# A nanobody against an acidic face of a DUF3806 protein

This site on the DUF3806 domain-containing protein from Maricaulis sp. mixes aspartates and glutamates with nonpolar side chains. A binder has to cover the greasy patches without stripping water from nearby carboxylates and leaving them unpaired.

Target sequence: MDHQSDQAGSDAGAEAGSIRDMNDADRAELDRLRAVLHDAAGLSNGNLPGWSDIDRIYAGVLEAGIDPEAPEPAMQVLESVSIGMGDLIVRDHGYDWVAVEADGEVLPAVAREQEEATAVIIPLEWISFHIDEGAEGTLEDLISGALAAMHGEE

Starting nanobody (VHH): EVQLVESGGGLVQPGGSLRLSCAASGRTYRIILMGWFRQAPGQEREFVALIASVNDNTDYSDSAKGRFTISRDNAKNTVYLQMNSLKPEDTGVYFCAARRWFSSEFDYWGQGTQVTVSS

A model of the two together, with the target as the first chain:
């Protein structure tokens, strides 16, 4: 399947690759990361972490940074934040989870059909791009701006 | 993907200094850790220094602490290793390496640059 990257929401994550439906292994990985995020957010029930939870955790990781000697806990938390962001994009903006296969890897992504193209966001790559650029602000504000640019949303 | 190119190696007398550079190109936003490993002849590759891209936190091997400094210039996508008080046992090929968000290991490696400390 040939796909076209979105200009605003997927510049960092829009790579040559193929989009496919999620399989059982992909969904199991999402569930694992959702559990990590739920735990990091300190939620005592099955509530979906909201934007305020996601952004609090994100900001905490940015402030503390990654410990190069033991990076796995912080990386896993940021990976979980990326899945939480994807879930909220699905909930709030009519995207669906898909898998992007590129370079022998499977990347969880969210996609939405548009008139002449598919808009695709790979949440972890989107986040890592904005970290690398030194972007300021909450994930909620940054993604809302990107989606508004892509779809003309208010 | 990502490519890493080292430079700055050479021959130096004990007690001298060298500065290694590692220029990263390609999809550098995928990298969360960069750093240096070295390999002496007949030995396994060993950790020297790491720097994280999120907040520039660093880590050093015991042999590097106090003598080597890792730093990053984000504008140039370049990581440096300042090596002071060099000893013959620092001799080896120095490799730049990078680790991605999704990986449990360092995925990207440079070609290596030779450092020789000899009188």
């Amino acid at each position: 399947m040939d796909h076209q990257s979105d200009q605003a929401g997927s510049d960092a994550g829009a790579e040559a690759g193929s989009i496919r439906d999620m399989n059982d292994a992909d969904r199991a990985e999402l569930d694992r990361l959702r559990a990590v995020l739920h735990d990091a957010a300190g939620l005592s029930n099955g509530n979906l972490p909201g934007w305020s939870d996601i952004d609090r955790i994100y900001a905490g990781v940015l402030e503390a940074g990654i410990d190069p000697e033991a990076p796995e806990p912080a990386m896993q938390v940021l990976e979980s934040v990326s899945i939480g962001m994807g879930d909220l994009i699905v909930r709030d903006h009519g995207y669906d989870w898909v898998a992007v296969e590129a370079d022998g890897e499977v990347l969880p992504a969210v996609a939405r059909e548009q008139e002449e193209a598919t808009a695709v966001i790979i949440p972890l790559e989107w986040i890592s791009f904005h970290i690398d650029e030194g972007a300021e602000g909450t994930l909620e504000d940054l993604i809302s701006g990107a989606l508004a640019a892509m779809h003309g949303e208010e | 993907e990502v490519q890493l190119v080292e430079s700055g190696g050479g021959l130096v007398q004990p007690g001298g200094s060298l500065r290694l550079s590692c220029a990263a190109s390609g999809r550098t936003y995928r990298i969360i850790l960069m750093g240096w490993f070295r390999q002496a002849p007949g030995q396994e590759r060993e950790f020297v220094a790491l720097i994280a891209s999120v907040n520039d936190n660093t880590d050093y091997s015991d042999s590097a602490k106090g003598r080597f400094t890792i730093s990053r210039d984000n504008a140039k996508n370049t990581v440096y290793l300042q090596m002071n008080s060099l000893k013959p046992e620092d001799t080896g090929v120095y490799f730049c390496a990078a680790r991605r968000w999704f990986s449990s290991e360092f995925d990207y490696w440079g070609q290596g640059t030779q450092v020789t400390v000899s009188s």

All structures and binding outcomes here were computed, not measured. Numbering is sequential along each chain and follows no antibody scheme. Each design was made from, and compared with, the parent sequence, meaning the best nanobody up to that point.

## The CDR2 and CDR3 contact patches

Variant Leu50His/Phe102Ala showed a large loss in predicted affinity. In CDR3, Phe102 had rested on the target's Leu107 and Leu124, whereas alanine only grazed target Met75. In CDR2, histidine kept leucine's contact with target Pro68. Elsewhere, binder Tyr29 lost its packing on target Phe129 and Asp132, though other contacts formed. Uncovering the leucines was a plausible cost, but the edits were not tested apart. Neither was kept.

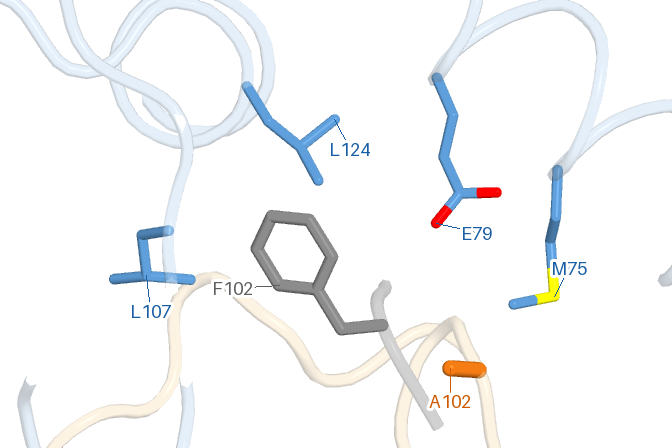
Phe102Ala near target Met75, Leu107 and Leu124, with the old side chain gray, the new one orange and target residues blue. Here and below, any dashes link polar atoms that lie close in one sampled model; the text counts only contacts that most of the models share.

Against the target, the Asn55Ser/Thr58Arg form performed far worse than the parent sequence in the prediction and was dropped. In CDR2, Asn55 had lain against target Gly65, while Thr58 only brushed target Pro68. The design could not be placed reliably, so there were no new contacts to explain the loss.

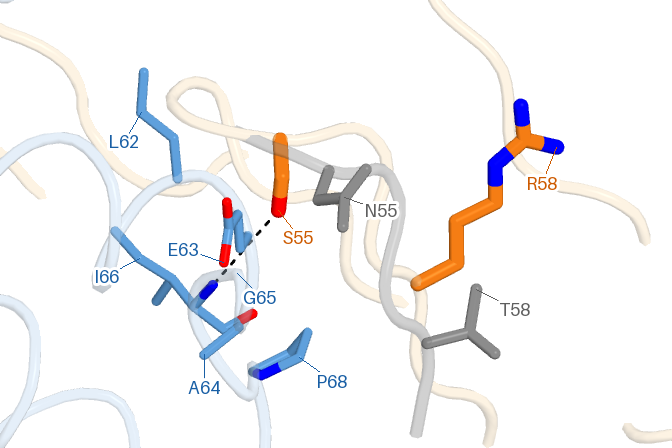
Asn55Ser/Thr58Arg beside target Leu62 to Ile66 and Pro68.

With Ala52Val/Asn55Ile, the modelled binder appeared to bind much less tightly. Binder Ala52 and Asn55 had sat against target Ile66 and Gly65, respectively. Side chains branched close to the backbone may have crowded this loop, but no trustworthy complex emerged to confirm it. The parent sequence stayed.

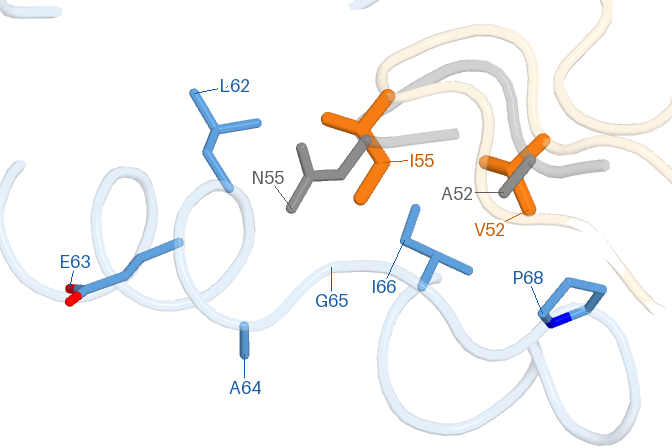
Ala52Val/Asn55Ile by the target segment containing Gly65 and Ile66.

Val54Ile/Arg99Trp was expected to leave binding about as it was. In CDR2, isoleucine kept valine's contacts with target Leu62, Gly65 and Ile66 and also reached Ile131. In CDR3, tryptophan traded a salt bridge with target Glu72 for packing on Pro71. Binder Arg27 and Arg30 gained bridges to target Glu125 and Glu105, respectively. Gains and losses may have cancelled, and the edits were not adopted.

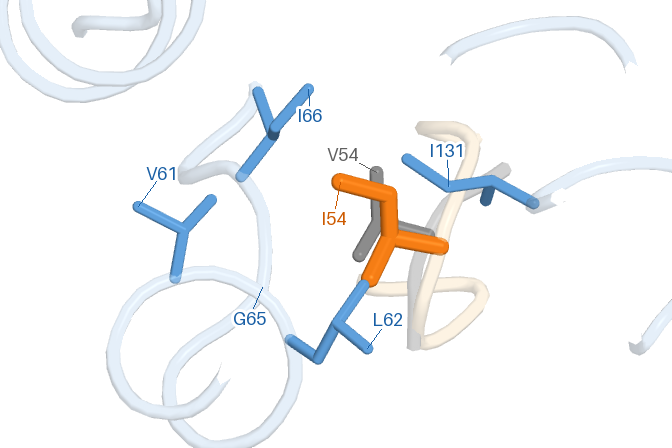
Val54Ile among target Val61, Leu62, Gly65, Ile66 and Ile131.

## CDR1 and the target's Leu107–Leu124 patch

Predicted affinity after Leu33Lys/Phe102Tyr was sharply reduced, and the design was discarded. Leu33 in CDR1 had covered target Pro68 and Pro71, and binder Phe102 the target's Leu107 and Leu124. A charged lysine would suit proline rings poorly, but without a dependable binding geometry, this design alone could not show which edit was responsible.

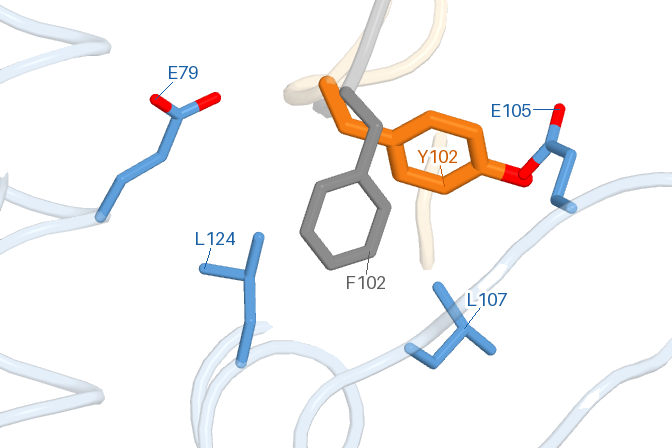
Phe102Tyr laid onto the parent's pose, near target Glu79, Glu105, Leu107 and Leu124.

Variant Arg30Ser/Phe102Tyr gave a gain in computed affinity and became the parent sequence. Tyrosine kept the ring on target Leu107 and Leu124 and added Pro108. In CDR1, serine gave up the salt bridge to target Glu125, which binder Arg27 took over, while binder Tyr29 lost its hydrogen bond to that glutamate. A ring with a polar tip may suit a greasy patch bordered by acids, though either edit could have driven the gain. Tyrosine's acceptance here pointed to Leu33Lys as the likelier problem in the previous design.

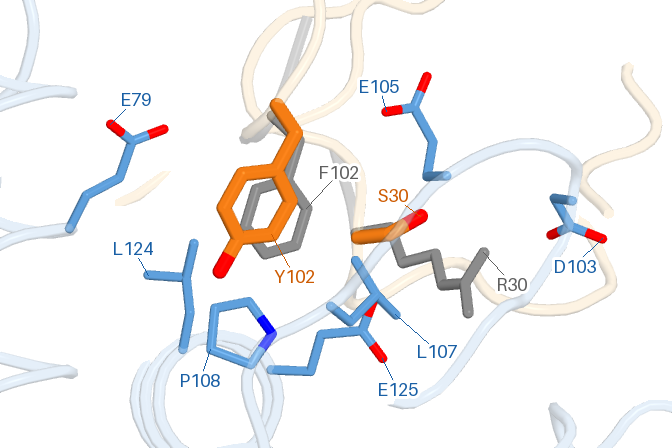
Arg30Ser/Phe102Tyr with target Glu79, Leu107, Pro108, Leu124 and Glu125.

## The target loop around Asp67

The Ile32Ala/Asn57Arg form was predicted to perform better than the parent sequence, and both edits were carried forward. In CDR1, alanine still touched target Met75, as isoleucine had. In CDR2, Asn57 had hydrogen-bonded to the target backbone at Ala64 and Ile66. Arginine kept the Ala64 bond, lay along target Gly65 to Pro68 and formed a salt bridge with Asp67. Its long stem and charged tip seemed well matched to this loop.

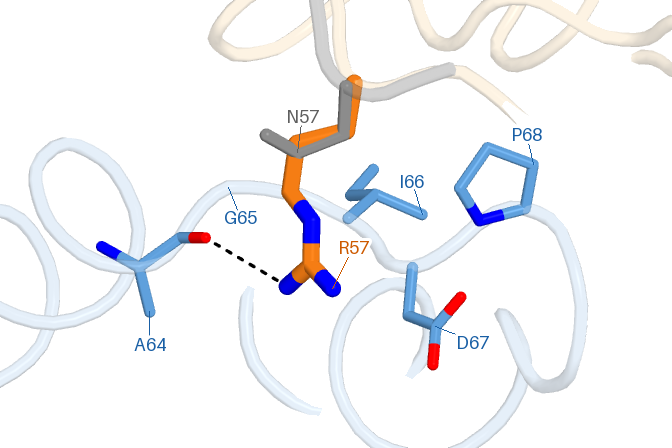
Asn57Arg along target Ala64 to Pro68.

With Arg57Ser/Arg99Leu, the binder appeared in the model to hold the target less tightly. Ser57 touched only target Pro68, and neighbouring binder residues Val54 and Asn55 also lost contacts. Leu99 preserved packing on target Met75 but could not pair with Glu72. The result fitted a role for positive charge opposite target Asp67 and Glu72, without separating the two. Both arginines stayed.

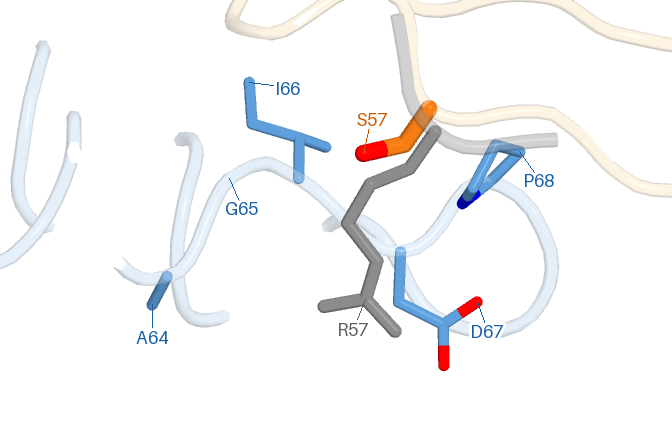
Arg57Ser next to target Ala64, Gly65, Ile66, Asp67 and Pro68.

Ser30Asn/Leu50Arg was expected to weaken binding greatly and was set aside. Binder Ser30 had scarcely reached target Glu125, and Leu50 had leaned on target Pro68. A long, charged residue might fit badly against that proline, but the predicted placement was too uncertain to tell.

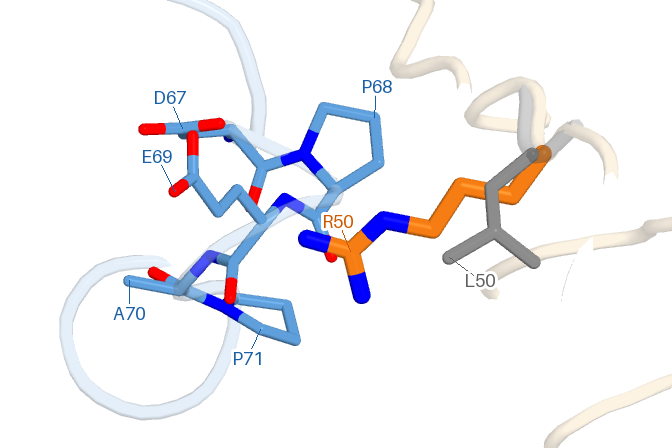
Leu50Arg superimposed on the parent's pose, beside target Asp67 to Pro71.

## The target's Asp103, Glu105 and Glu125

Computed affinity after Ser30Arg/Arg100Tyr was essentially unchanged. In CDR3, Arg100 had paired with target Glu105 and bonded to the Asp103 backbone, whereas tyrosine merely skimmed target Met75. The restored Arg30 bridged target Asp103 and Glu125, while binder Arg27 lost its bridges to these and to Glu105. The CDR1 arginines thus seemed able to stand in for each other. The parent sequence was retained.

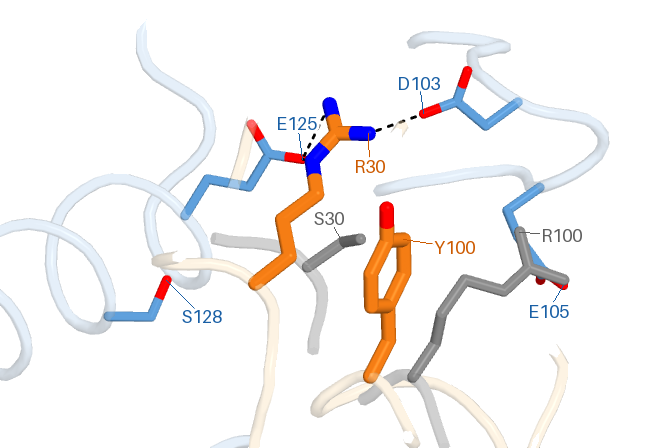
Ser30Arg/Arg100Tyr with target Asp103, Glu105, Glu125 and Ser128.

Variant Arg99Ser/Tyr108Lys showed a loss in predicted affinity and was not kept. Ser99 made no lasting contact where arginine had engaged target Glu72 and Met75. Further along CDR3, Lys108 formed a salt bridge with target Asp103, which tyrosine had hardly touched. Binder Arg100 also paired with that aspartate, but Glu1 and Arg27 lost their bonds to it. The added charge may have only reshuffled partners there while target Glu72 lost its own.

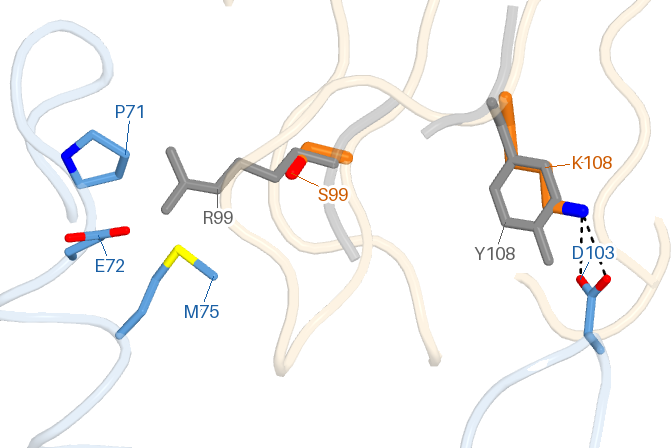
Arg99Ser/Tyr108Lys with target Pro71, Glu72, Met75 and Asp103.

## The target helix from Glu125 to Asp132

Against the target, the modelled Leu50Ala/Ser53Arg form outperformed the parent sequence and replaced it. In CDR2, Ser53 had made only glancing contact with target Ile131 and Asp132. Arginine packed against target Ser128 and Asp132 and formed a salt bridge with the latter, while binder Trp101 gained a hydrogen bond to that serine. Ala50 largely let go of target Pro68, as did binder Arg57. Reaching the helix's carboxylate was a likely benefit, although reduced bulk at position 50 could also have helped.

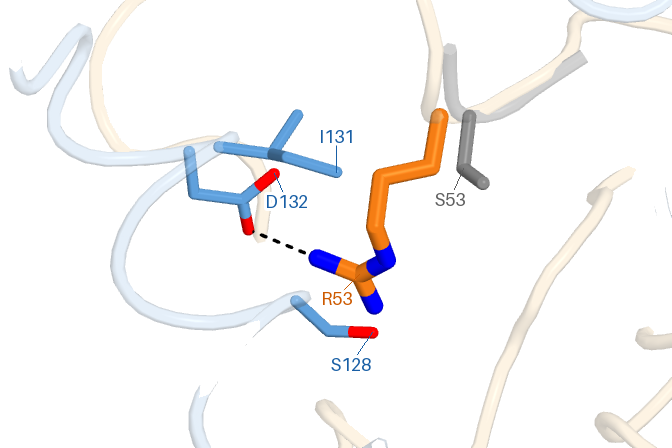
Ser53Arg facing target Ser128, Ile131 and Asp132.

With Arg27Lys/Asp107Tyr, the binder was predicted to bind far less tightly. Arg27 had bridged target Asp103 and Glu125, but lysine lay against target Glu15 instead. In CDR3, Asp107 had lacked a stable contact, and tyrosine only grazed target Asp103. Binder Tyr29 also lost its packing on target Asp132, and Tyr102 its backbone hydrogen bond to target Glu79. Arginine's broad guanidinium group may span neighbouring acids better than lysine's amine, though the partner edit could share the blame. Both were rejected.

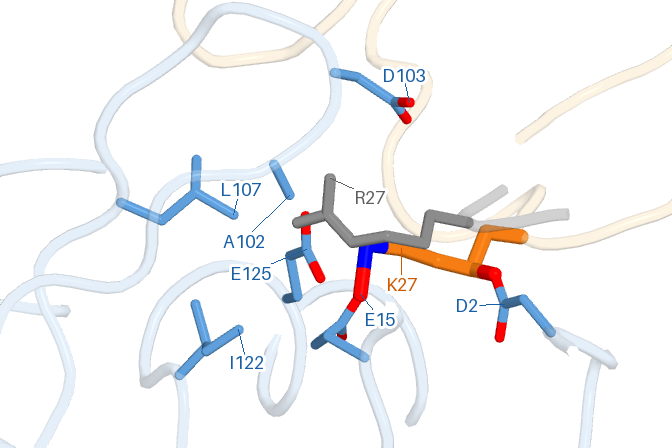
Arg27Lys with target Glu15, Asp103 and Glu125.

Ile51Tyr/Val54His was expected to weaken binding severely and was dropped. CDR2 position 51 stayed at the fringe of target Pro68. Val54 had nestled among target Val61, Leu62, Gly65 and Ile66, bonding backbone to backbone with Ile66. Histidine instead touched target Ile131 and hydrogen-bonded to Ser128 and Asp132. Binder Asn55 lost its bond to the target's Glu63 backbone, and framework Arg72 its bridge to target Asp132. The new polar bonds apparently did not repay the loss of a snug nonpolar fit.

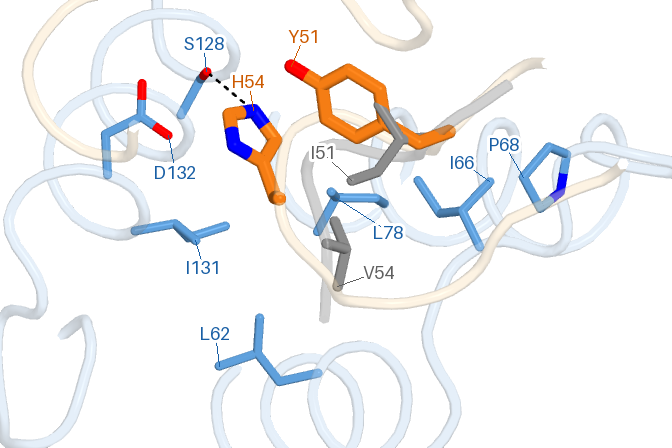
Ile51Tyr/Val54His with target Leu62, Ile66, Pro68, Ser128, Ile131 and Asp132.

## The CDR1 and CDR2 flanks

Modelled affinity after Arg27Tyr/Ile51Lys was greatly reduced, leaving the parent sequence in place. Tyrosine could not reproduce Arg27's salt bridges with target Asp103 and Glu125. Binder Ile51 had little contact with target Pro68, but this position commonly faces a nanobody's core, where lysine would be unwelcome. Both explanations remained inferences because the prediction settled on no clear complex.

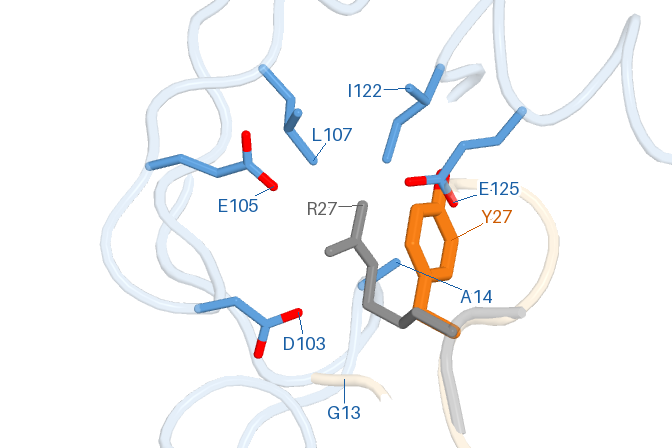
Arg27Tyr laid onto the parent's pose, near target Asp103, Glu105 and Glu125.

Variant Ala50Phe/Asn55Ser gave a large loss in computed affinity and was not adopted. Binder Ala50 had just reached target Pro68, and Asn55 had bonded to the target's Glu63 backbone. Phenylalanine may have been too bulky, or serine too short, but no reliable arrangement was available to distinguish these possibilities.

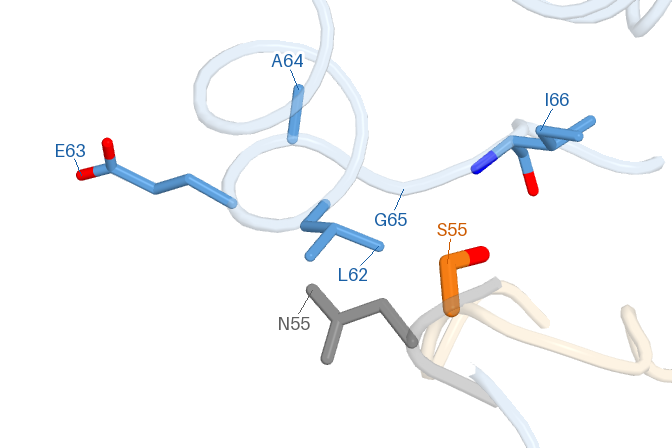
Asn55Ser overlaid on the parent's pose, beside target Leu62 to Ile66.

## The whole interface

The best design carried Arg30Ser/Ile32Ala/Leu50Ala/Ser53Arg/Asn57Arg/Phe102Tyr. It was predicted to bind far better than the starting nanobody, and its interface was modelled with confidence.

Final sequence: EVQLVESGGGLVQPGGSLRLSCAASGRTYSIALMGWFRQAPGQEREFVAAIARVNDRTDYSDSAKGRFTISRDNAKNTVYLQMNSLKPEDTGVYFCAARRWYSSEFDYWGQGTQVTVSS

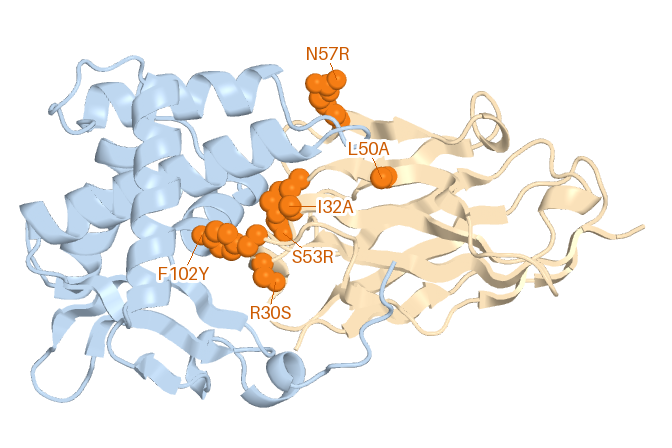
The final complex, with the target pale blue, the binder pale orange and side chains that differ from the start as orange spheres.

The predictions favored a nonpolar centre with arginines reaching out to separate acids. In CDR3, Trp101 covered target Ile66, Met75, Leu78 and Leu124, and Tyr102 covered target Leu107, Pro108 and Leu124. In CDR1, Tyr29 lay along the target helix from Glu125 to Asp132, Leu33 rested on target Pro68 and Pro71, and alanine sufficed at position 32. Binder position 54 suited valine or isoleucine against target Leu62 and Ile66.

Around this centre, the favored binder paired Arg27 with target Asp103 and Glu125, Arg53 with target Asp132, Arg57 with target Asp67, Arg99 with target Glu72 and Arg100 with target Glu105. The last two could each give way to an aromatic residue at little predicted cost when accompanied by another edit. Adding positive charge near acids that were already paired brought no evident gain.

The predictions disfavored designs that removed the ring at binder position 102, replaced Arg27 or Asn55, put lysine at 33 or histidine at 54, altered Ile51, or placed histidine, arginine or phenylalanine at 50. Designs with serine at 57, or serine or leucine at 99, also fell back. Because every edit came with a partner, these cautions were firmest where they recurred: keep arginine at 27, asparagine at 55 and a small or aliphatic side chain at 50.